User: The target is an Lrp/AsnC family transcriptional regulator from a Candidatus Bathyarchaeota archaeon.

Target sequence: MPMAFVLINVEIGGEEEVMKNLKQIEEVKEAYLLFGVYDIIAKVEAEDRQRVEEIIIWKIRKFDKVRQTITNWVHTGFDKRKEQS

Starting minibinder: SAEEERVAAIERELFRHASRILRASDQAQLYRQFPENRAKQREYFDIAVTAYRELIRYVRALGDEELPAEVREHAQDVLDNMGRIPGLSEAADQ

Modelled complex:
């Protein structure tokens, strides 16, 4: 399934609000607050690439406190937690 | 209905424009991190600016149609959202 890691910058003080909003999106499988130049990283996974882009364009980028997003598409990888289940 | 079909077509076109802008802008941002990639960063940034100008023209052309207010607001929101990408609106206004 197509998957992207989205780096997100938020307005100062908006981190908790954006995290709550991300959690409501079914296709957002994981999200973490970061230390560094980006505030949040979110894992978006869906049935096709267009749906991943729809989540970013129509949902994530429309959140009031989201200033910017940068999409990193996944080529390959592993998840040991899925391998154990 | 014909109106519902027209609105769906507009939504698809807005998405296509936004997707083209973001794909190019994301590449430019990733290349920006390293000085040795400044030519590629500029190339992708210029592609994003061109795509953004196309979105501007598309949204302006919609102004000649009789459309529901929420469709016009949505189109303008998409344009505004893309215009917040750093440097994009400034470069398009040159």
């Amino acid at each position: 399934m197509p998957m992207a890691f989205v780096l997100i910058n938020v307005e100062i003080g908006g981190e908790e609000e954006v995290m709550k909003n991300l959690k409501q999106i079914e296709e957002v499988k994981e999200a973490y607050l970061l230390f560094g130049v980006y505030d949040i990283i979110a894992k978006v996974e869906a049935e096709d690439r267009q749906r991943v882009e729809e989540i970013i364009i129509w949902k994530i980028r429309k959140f009031d406190k989201v200033r910017q997003t940068i999409t990193n598409w996944v080529h390959t990888g592993f998840d040991k937690r899925k391998e154990q289940s | 209905s014909a109106e519902e079909e027209r609105v769906a077509a507009i939504e698809r076109e807005l998405f296509r424009h936004a997707s083209r802008i973001l794909r190019a802008s994301d590449q430019a941002q990733l290349y920006r991190q390293f000085p040795e990639n400044r030519a590629k960063q500029r190339e992708y940034f210029d592609i994003a600016v061109t795509a953004y100008r196309e979105l501007i023209r598309y949204v302006r052309a919609l102004g000649d149609e009789e459309l529901p207010a929420e469709v016009r607001e949505h189109a303008q929101d998409v344009l505004d959202n893309m215009g917040r990408i750093p440097g994009l609106s400034e470069a398009a206004d040159q």

All structures and effects on binding here are computed estimates, untested by experiment.

What does M82F do to the binder?

Expert: M82, in the binder's third helix, rests against target R61. The variant is a better predicted binder and becomes the template. F82 keeps R61 and also reaches target I57, while binder L22 trades R61 for I56. The ring probably covers more of the greasy surface formed by I57 and the arginine's carbon chain.

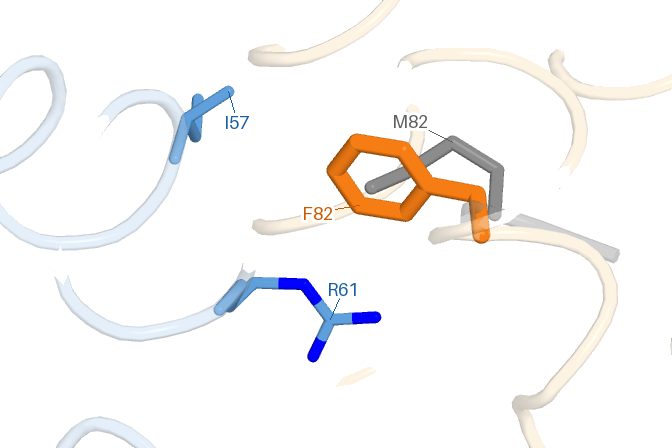
M82F with target I57 and R61, showing the old side chain in gray, the new in orange and the target in blue. Dashes in these pictures mark polar contacts in a single prediction; the description keeps to bonds found in a majority of the models.

User: What about I85Y?

Expert: Binder I85 lies in a loop and only grazes target R61 and Q68. Predicted affinity is lower with tyrosine. Y85 brushes Q68 alone, a small difference that does little to explain the drop.

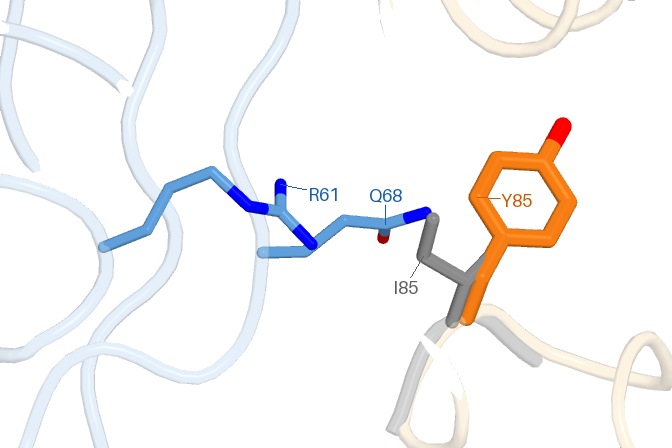
I85Y with target R61 and Q68.

User: How does H74K/V78A/N81S fare?

Expert: All three sit in the binder's third helix. H74 and V78 lie against target W58, H74 hydrogen-bonds to target K62, and N81 packs and hydrogen-bonds with target R61. The combination outperforms in silico and is carried forward as the template.

K74 and A78 still touch W58, and S81 keeps the packing and a backbone hydrogen bond with R61, though the other bonds go. Elsewhere on the binder, L14 replaces F15 against W58, D77 meets K62, and Q29 bonds to the backbone of target T69. Smaller side chains at 78 and 81 may let the helices settle more snugly, but no single substitution can be credited.

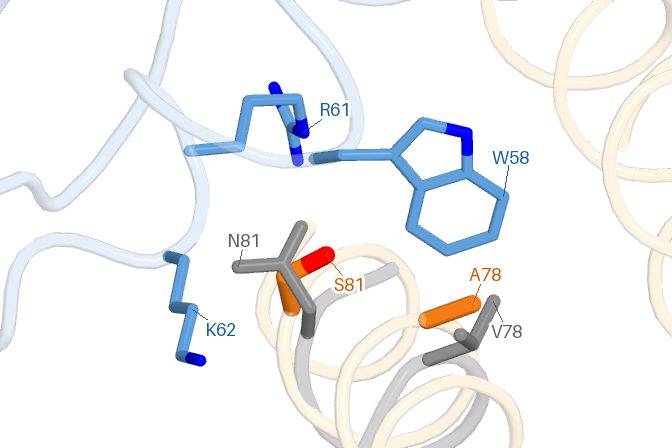
N81S and V78A with target W58, R61 and K62.

User: What happens with E73A?

Expert: Binder E73, in the third helix, makes only glancing contact with target K62. Predicted affinity is essentially unchanged, so the template stays. A73 has no lasting contact with the target, which suggests the glutamate contributes little despite its complementary charge.

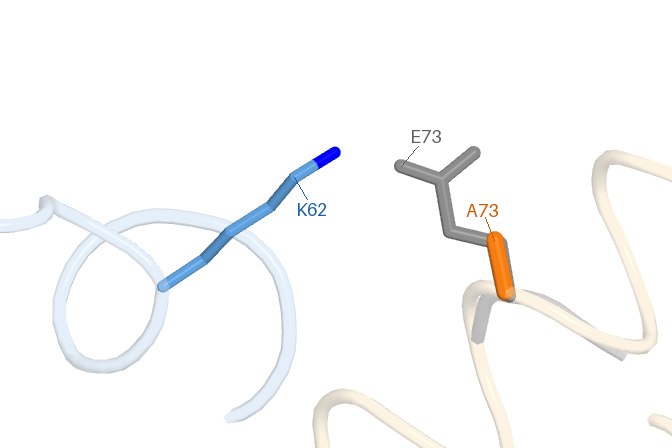
E73A with target K62.

User: And L14A/F15V/I85L?

Expert: In the binder's first helix, L14 leans on target W58, and F15 spreads over target Q50, E53, E54 and I57. Loop residue I85 skims R61 and Q68. This variant is a far poorer predicted binder, with no reliable placement on the target. Shrinking two neighboring hydrophobic side chains plausibly removes important packing, although the three effects cannot be separated.

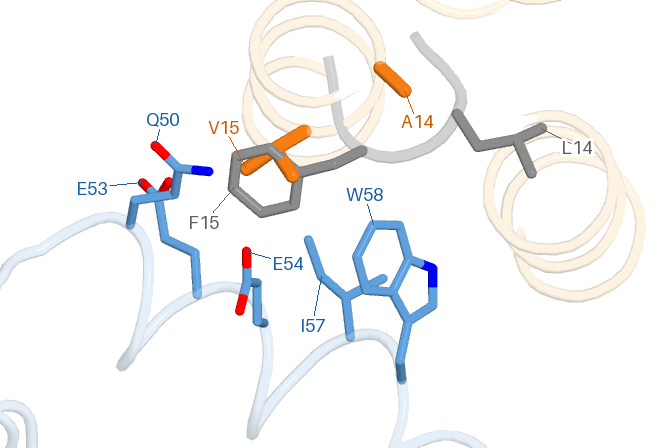
F15V and L14A with target Q50, E53, E54, I57 and W58.

User: What does L14I/F15S/D26L give?

Expert: It alters the same first-helix pair along with binder D26, which packs against target I70 and T71 and hydrogen-bonds to T71, including its backbone. The set is computed to be strongly unfavorable, and the pose is too uncertain to read contacts from. Serine lacks the ring's broad surface and leucine's side chain cannot hydrogen-bond, so either could contribute, as could the isoleucine.

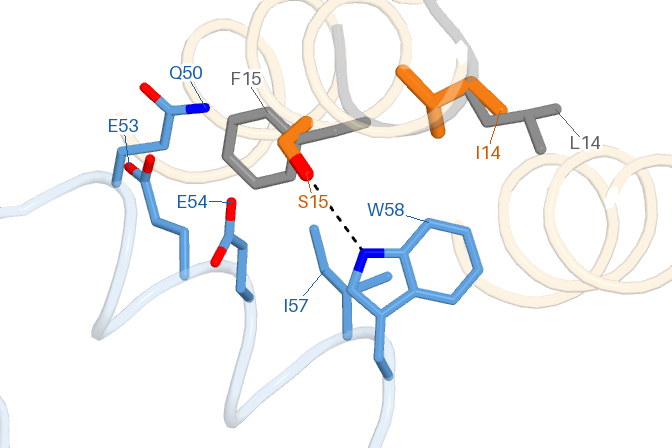
F15S and L14I with target Q50, E53, E54, I57 and W58.

User: What about F82E?

Expert: The template's F82 lies across target I57 and R61. With glutamate there, predicted affinity is much lower. E82 forms a salt bridge with R61 but leaves I57. Binder F15 regains W58, while Q29 and S81 lose hydrogen bonds and D77 loses K62. A charge pair apparently cannot replace nonpolar packing at this spot.

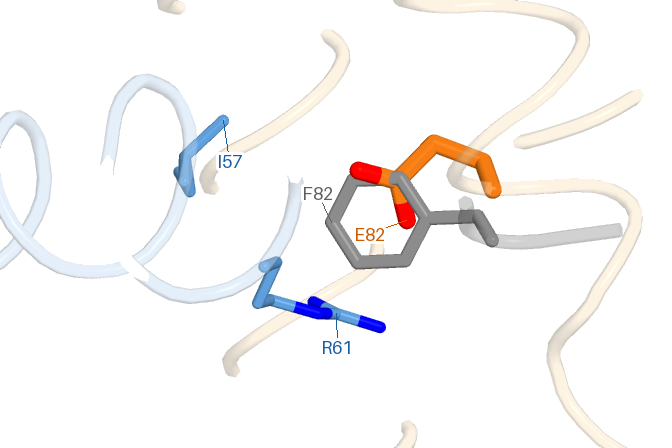
F82E with target I57 and R61.

User: And F82A?

Expert: This cuts the ring that covers target I57 and R61 down to a methyl group. The variant underperforms in silico by a wide margin. A82 holds no stable contact, binder Q29 loses its bond to T69, and binder S81 gains a hydrogen bond to R61 but stops packing on it. The likely cost is an unfilled space where the ring sat.

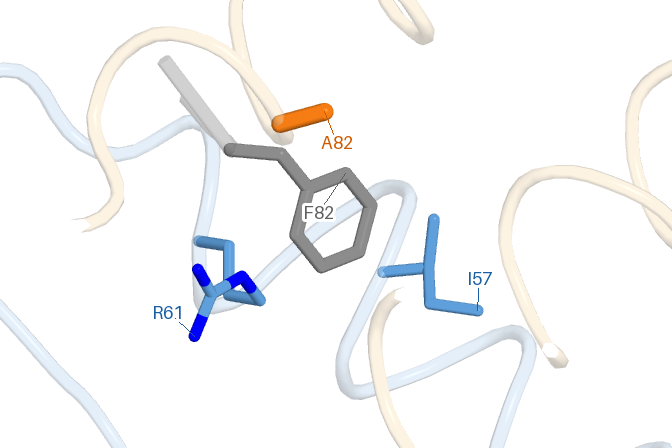
F82A with target I57 and R61.

User: How does L22I compare?

Expert: L22, in the binder's first helix, nestles against target E53, I56 and I57. The substitution is computed to be highly unfavorable. I22 retains only I57, and the binder also loses the Q29 bond to T69 and the S81 packing on R61. Isoleucine is the same size as leucine but branches closer to the backbone, so shape seems to matter as well as hydrophobicity.

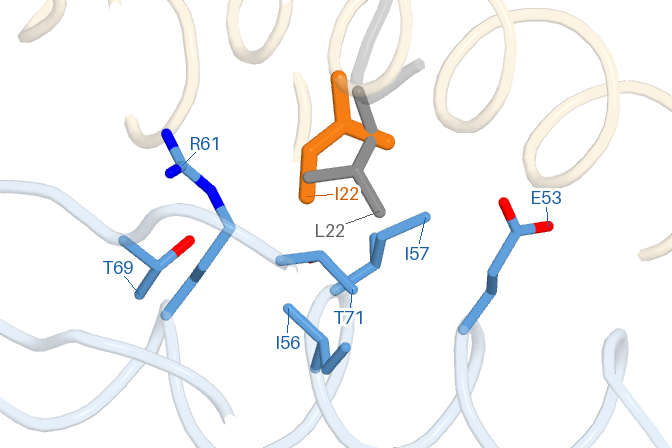
L22I with target E53, I56, I57, R61, T69 and T71.

User: What does A18E do?

Expert: Binder A18, also in the first helix, sits against target I57. Glutamate makes a poorer predicted binder. E18 still touches I57, but binder L14 and K74 come off W58 as F15 moves onto it, and Q29 loses its bond to T69. A longer, charged side chain probably fits badly against this nonpolar patch and displaces its neighbors.

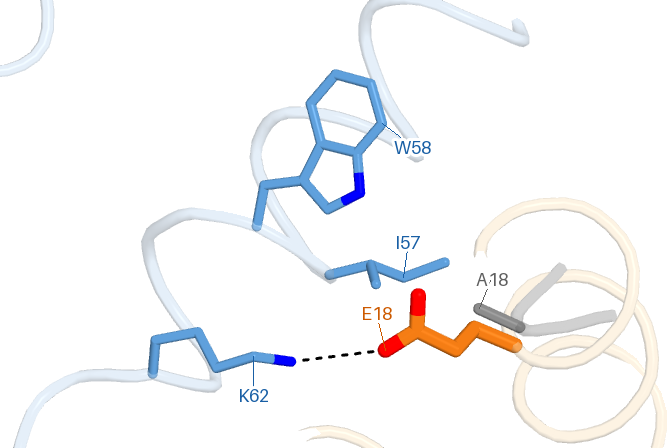
A18E with target I57, W58 and K62.

User: What about R23N/D26L/I85D?

Expert: In the template, R23 of the first helix lightly touches target R49 and E53, D26 packs on I70 and T71 and bonds to the latter, and I85 grazes R61 and Q68. Predicted affinity is far lower, and no dependable pose emerges. Losing the D26 hydrogen bonds is a reasonable suspect, since the other two residues make such faint contact, but D26L is not examined alone.

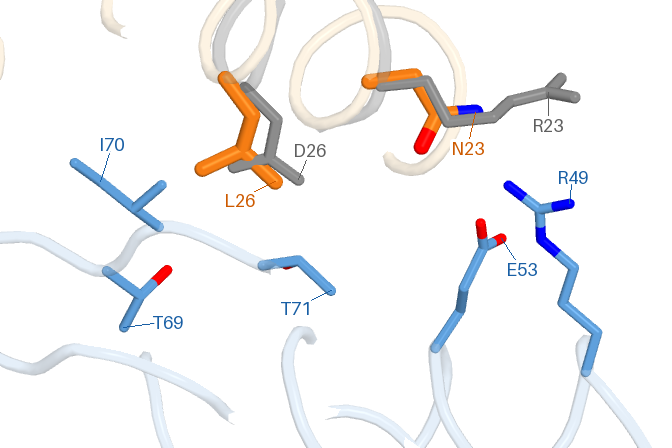
D26L and R23N, laid onto the earlier design's pose, with target R49, E53, T69, I70 and T71.

User: And I85A by itself?

Expert: This trims the binder loop residue that skims target R61 and Q68. The variant performs about the same in silico, and the template is kept. A85 just brushes Q68, and binder F82 loses I57 without an evident penalty. Position 85 seems to supply little binding, tolerating a small side chain more readily than a bulky tyrosine.

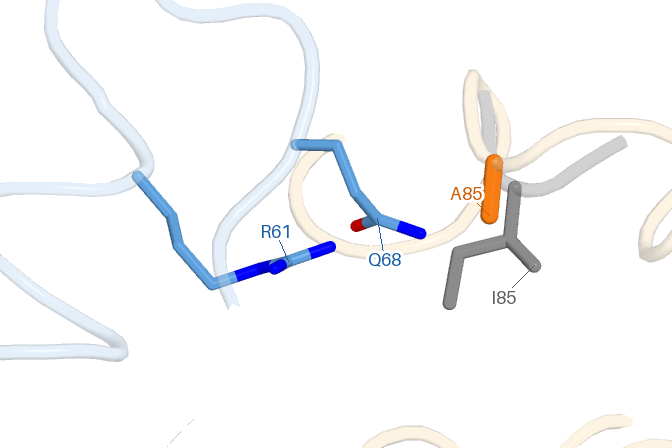
I85A with target R61 and Q68.

User: What happens with F15D?

Expert: Binder F15 covers target Q50, E53, E54 and I57. Aspartate is computed to be unfavorable. D15 hydrogen-bonds to target W58, binder A18 also reaches W58, and binder S81 adds a bond to R61. However, the ring's packing is gone and a negative charge now lies near target E54, which together probably outweigh those gains.

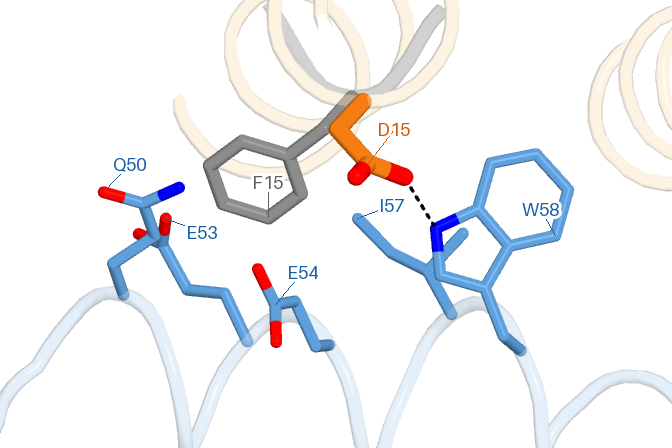
F15D with target Q50, E53, E54, I57 and W58.

User: How about R6L/F15D/E90I?

Expert: Besides replacing the ring on target Q50, E53, E54 and I57, this changes R6 in the binder's first helix and E90 in its fourth, neither of which has a persistent target contact. The result is a much poorer predicted binder than the template.

D15 again bonds to W58 and sits near E54, while L6 and I90 stay out of contact. Binder Q33 gains a bond to target Y38, and S81 stops packing on R61. The drop exceeds that of F15D alone, so the added pair appears to carry a cost, though the contacts do not clearly show why.

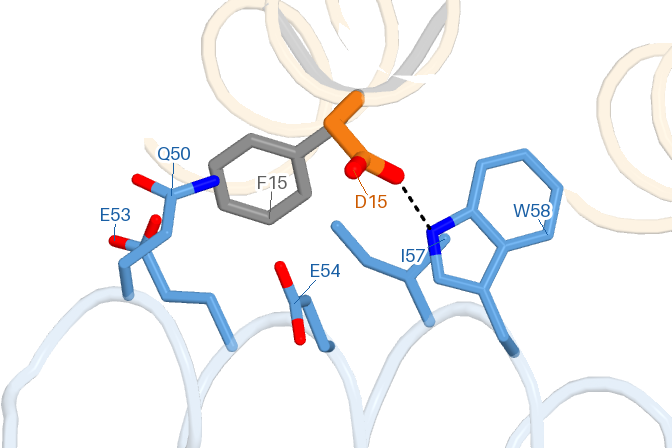
F15D, within the triple variant, with target Q50, E53, E54, I57 and W58.

User: What does S81L give?

Expert: Binder S81 packs against target R61 and shares a backbone hydrogen bond with it. Leucine sharply underperforms in silico. L81 leaves R61 for target K62, and binder D77 loses its own contact with that lysine. Like the starting asparagine, serine is compact and polar, which may suit the approach to R61 better than a larger hydrophobic group.

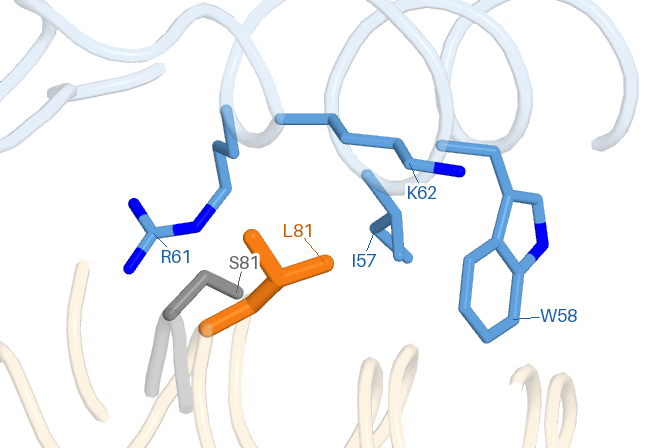
S81L with target I57, W58, R61 and K62.

User: And K74L?

Expert: Binder K74 lies along target W58. Predicted affinity is lower for the leucine variant. L74 still touches W58, and binder F15 joins it there, but Q29 loses its bond to target T69. These shifts offer no clear explanation, although simply making position 74 more hydrophobic does not appear to help.

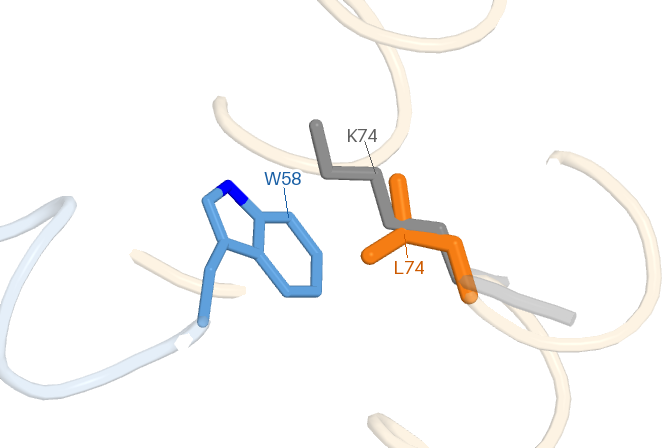
K74L with target W58.

User: What about F82Y?

Expert: This adds a hydroxyl to the binder ring that contacts target I57 and R61. The substitution is computed to be unfavorable, though less so than glutamate or alanine. Y82 keeps R61 but loses I57, while binder S81 gains a bond to R61. The ring likely preserves some packing, with its polar tip poorly suited to the nonpolar surroundings.

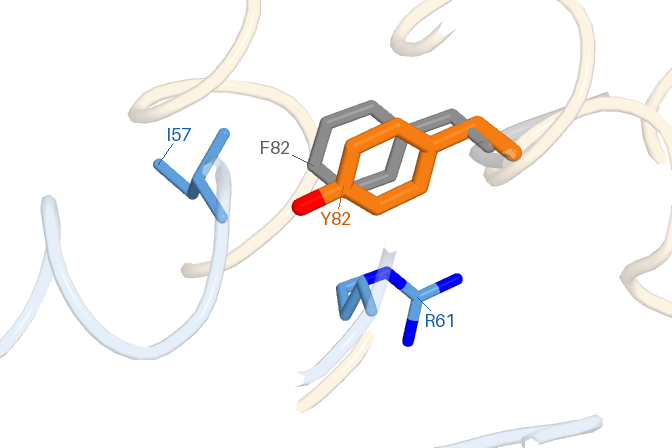
F82Y with target I57 and R61.

User: Which design is best overall, and what does this target want from a binder?

Expert: The best is the template carrying H74K/V78A/N81S/M82F, a better predicted binder than the start, with a confidently modeled interface.

Final sequence: SAEEERVAAIERELFRHASRILRASDQAQLYRQFPENRAKQREYFDIAVTAYRELIRYVRALGDEELPAEVREKAQDALDSFGRIPGLSEAADQ

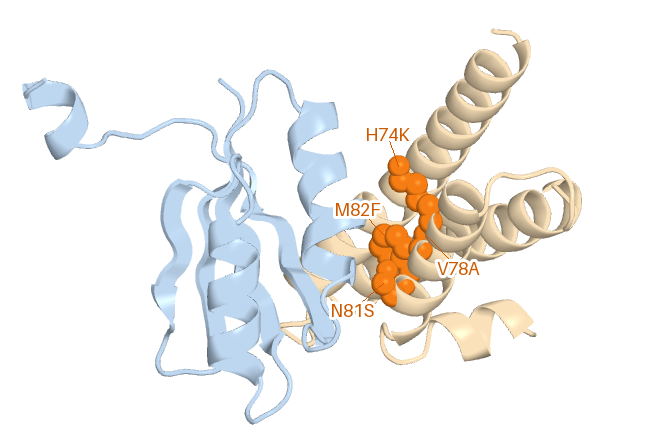
The whole final complex, with the target in pale blue, the binder in pale orange and side chains that differ from the start as orange spheres.

The predictions favor nonpolar cover for the target helix around I56, I57, W58 and R61. On the binder, that means phenylalanine at 15 and 82, leucine at 22 and a small residue such as alanine at 18. Binder L14, K74 and A78 surround W58, and compact, polar S81 meets R61.

Polar contacts border this core. Binder S19 bonds to target E53, D77 pairs with K62, and R84 bonds to R61, V66 and Q68, while D26 and Q29 bond to the target strand at T71 and T69. None of these is substituted alone, so their individual worth is less certain. Binder positions 73 and 85 accept alanine with little predicted change.

The predictions argue against acidic residues at 15, 18 or 82, even when they bring a new hydrogen bond or salt bridge. They also disfavor shrinking or hydroxylating the ring at 82, isoleucine at 22, leucine at 74 or 81, and tyrosine at 85.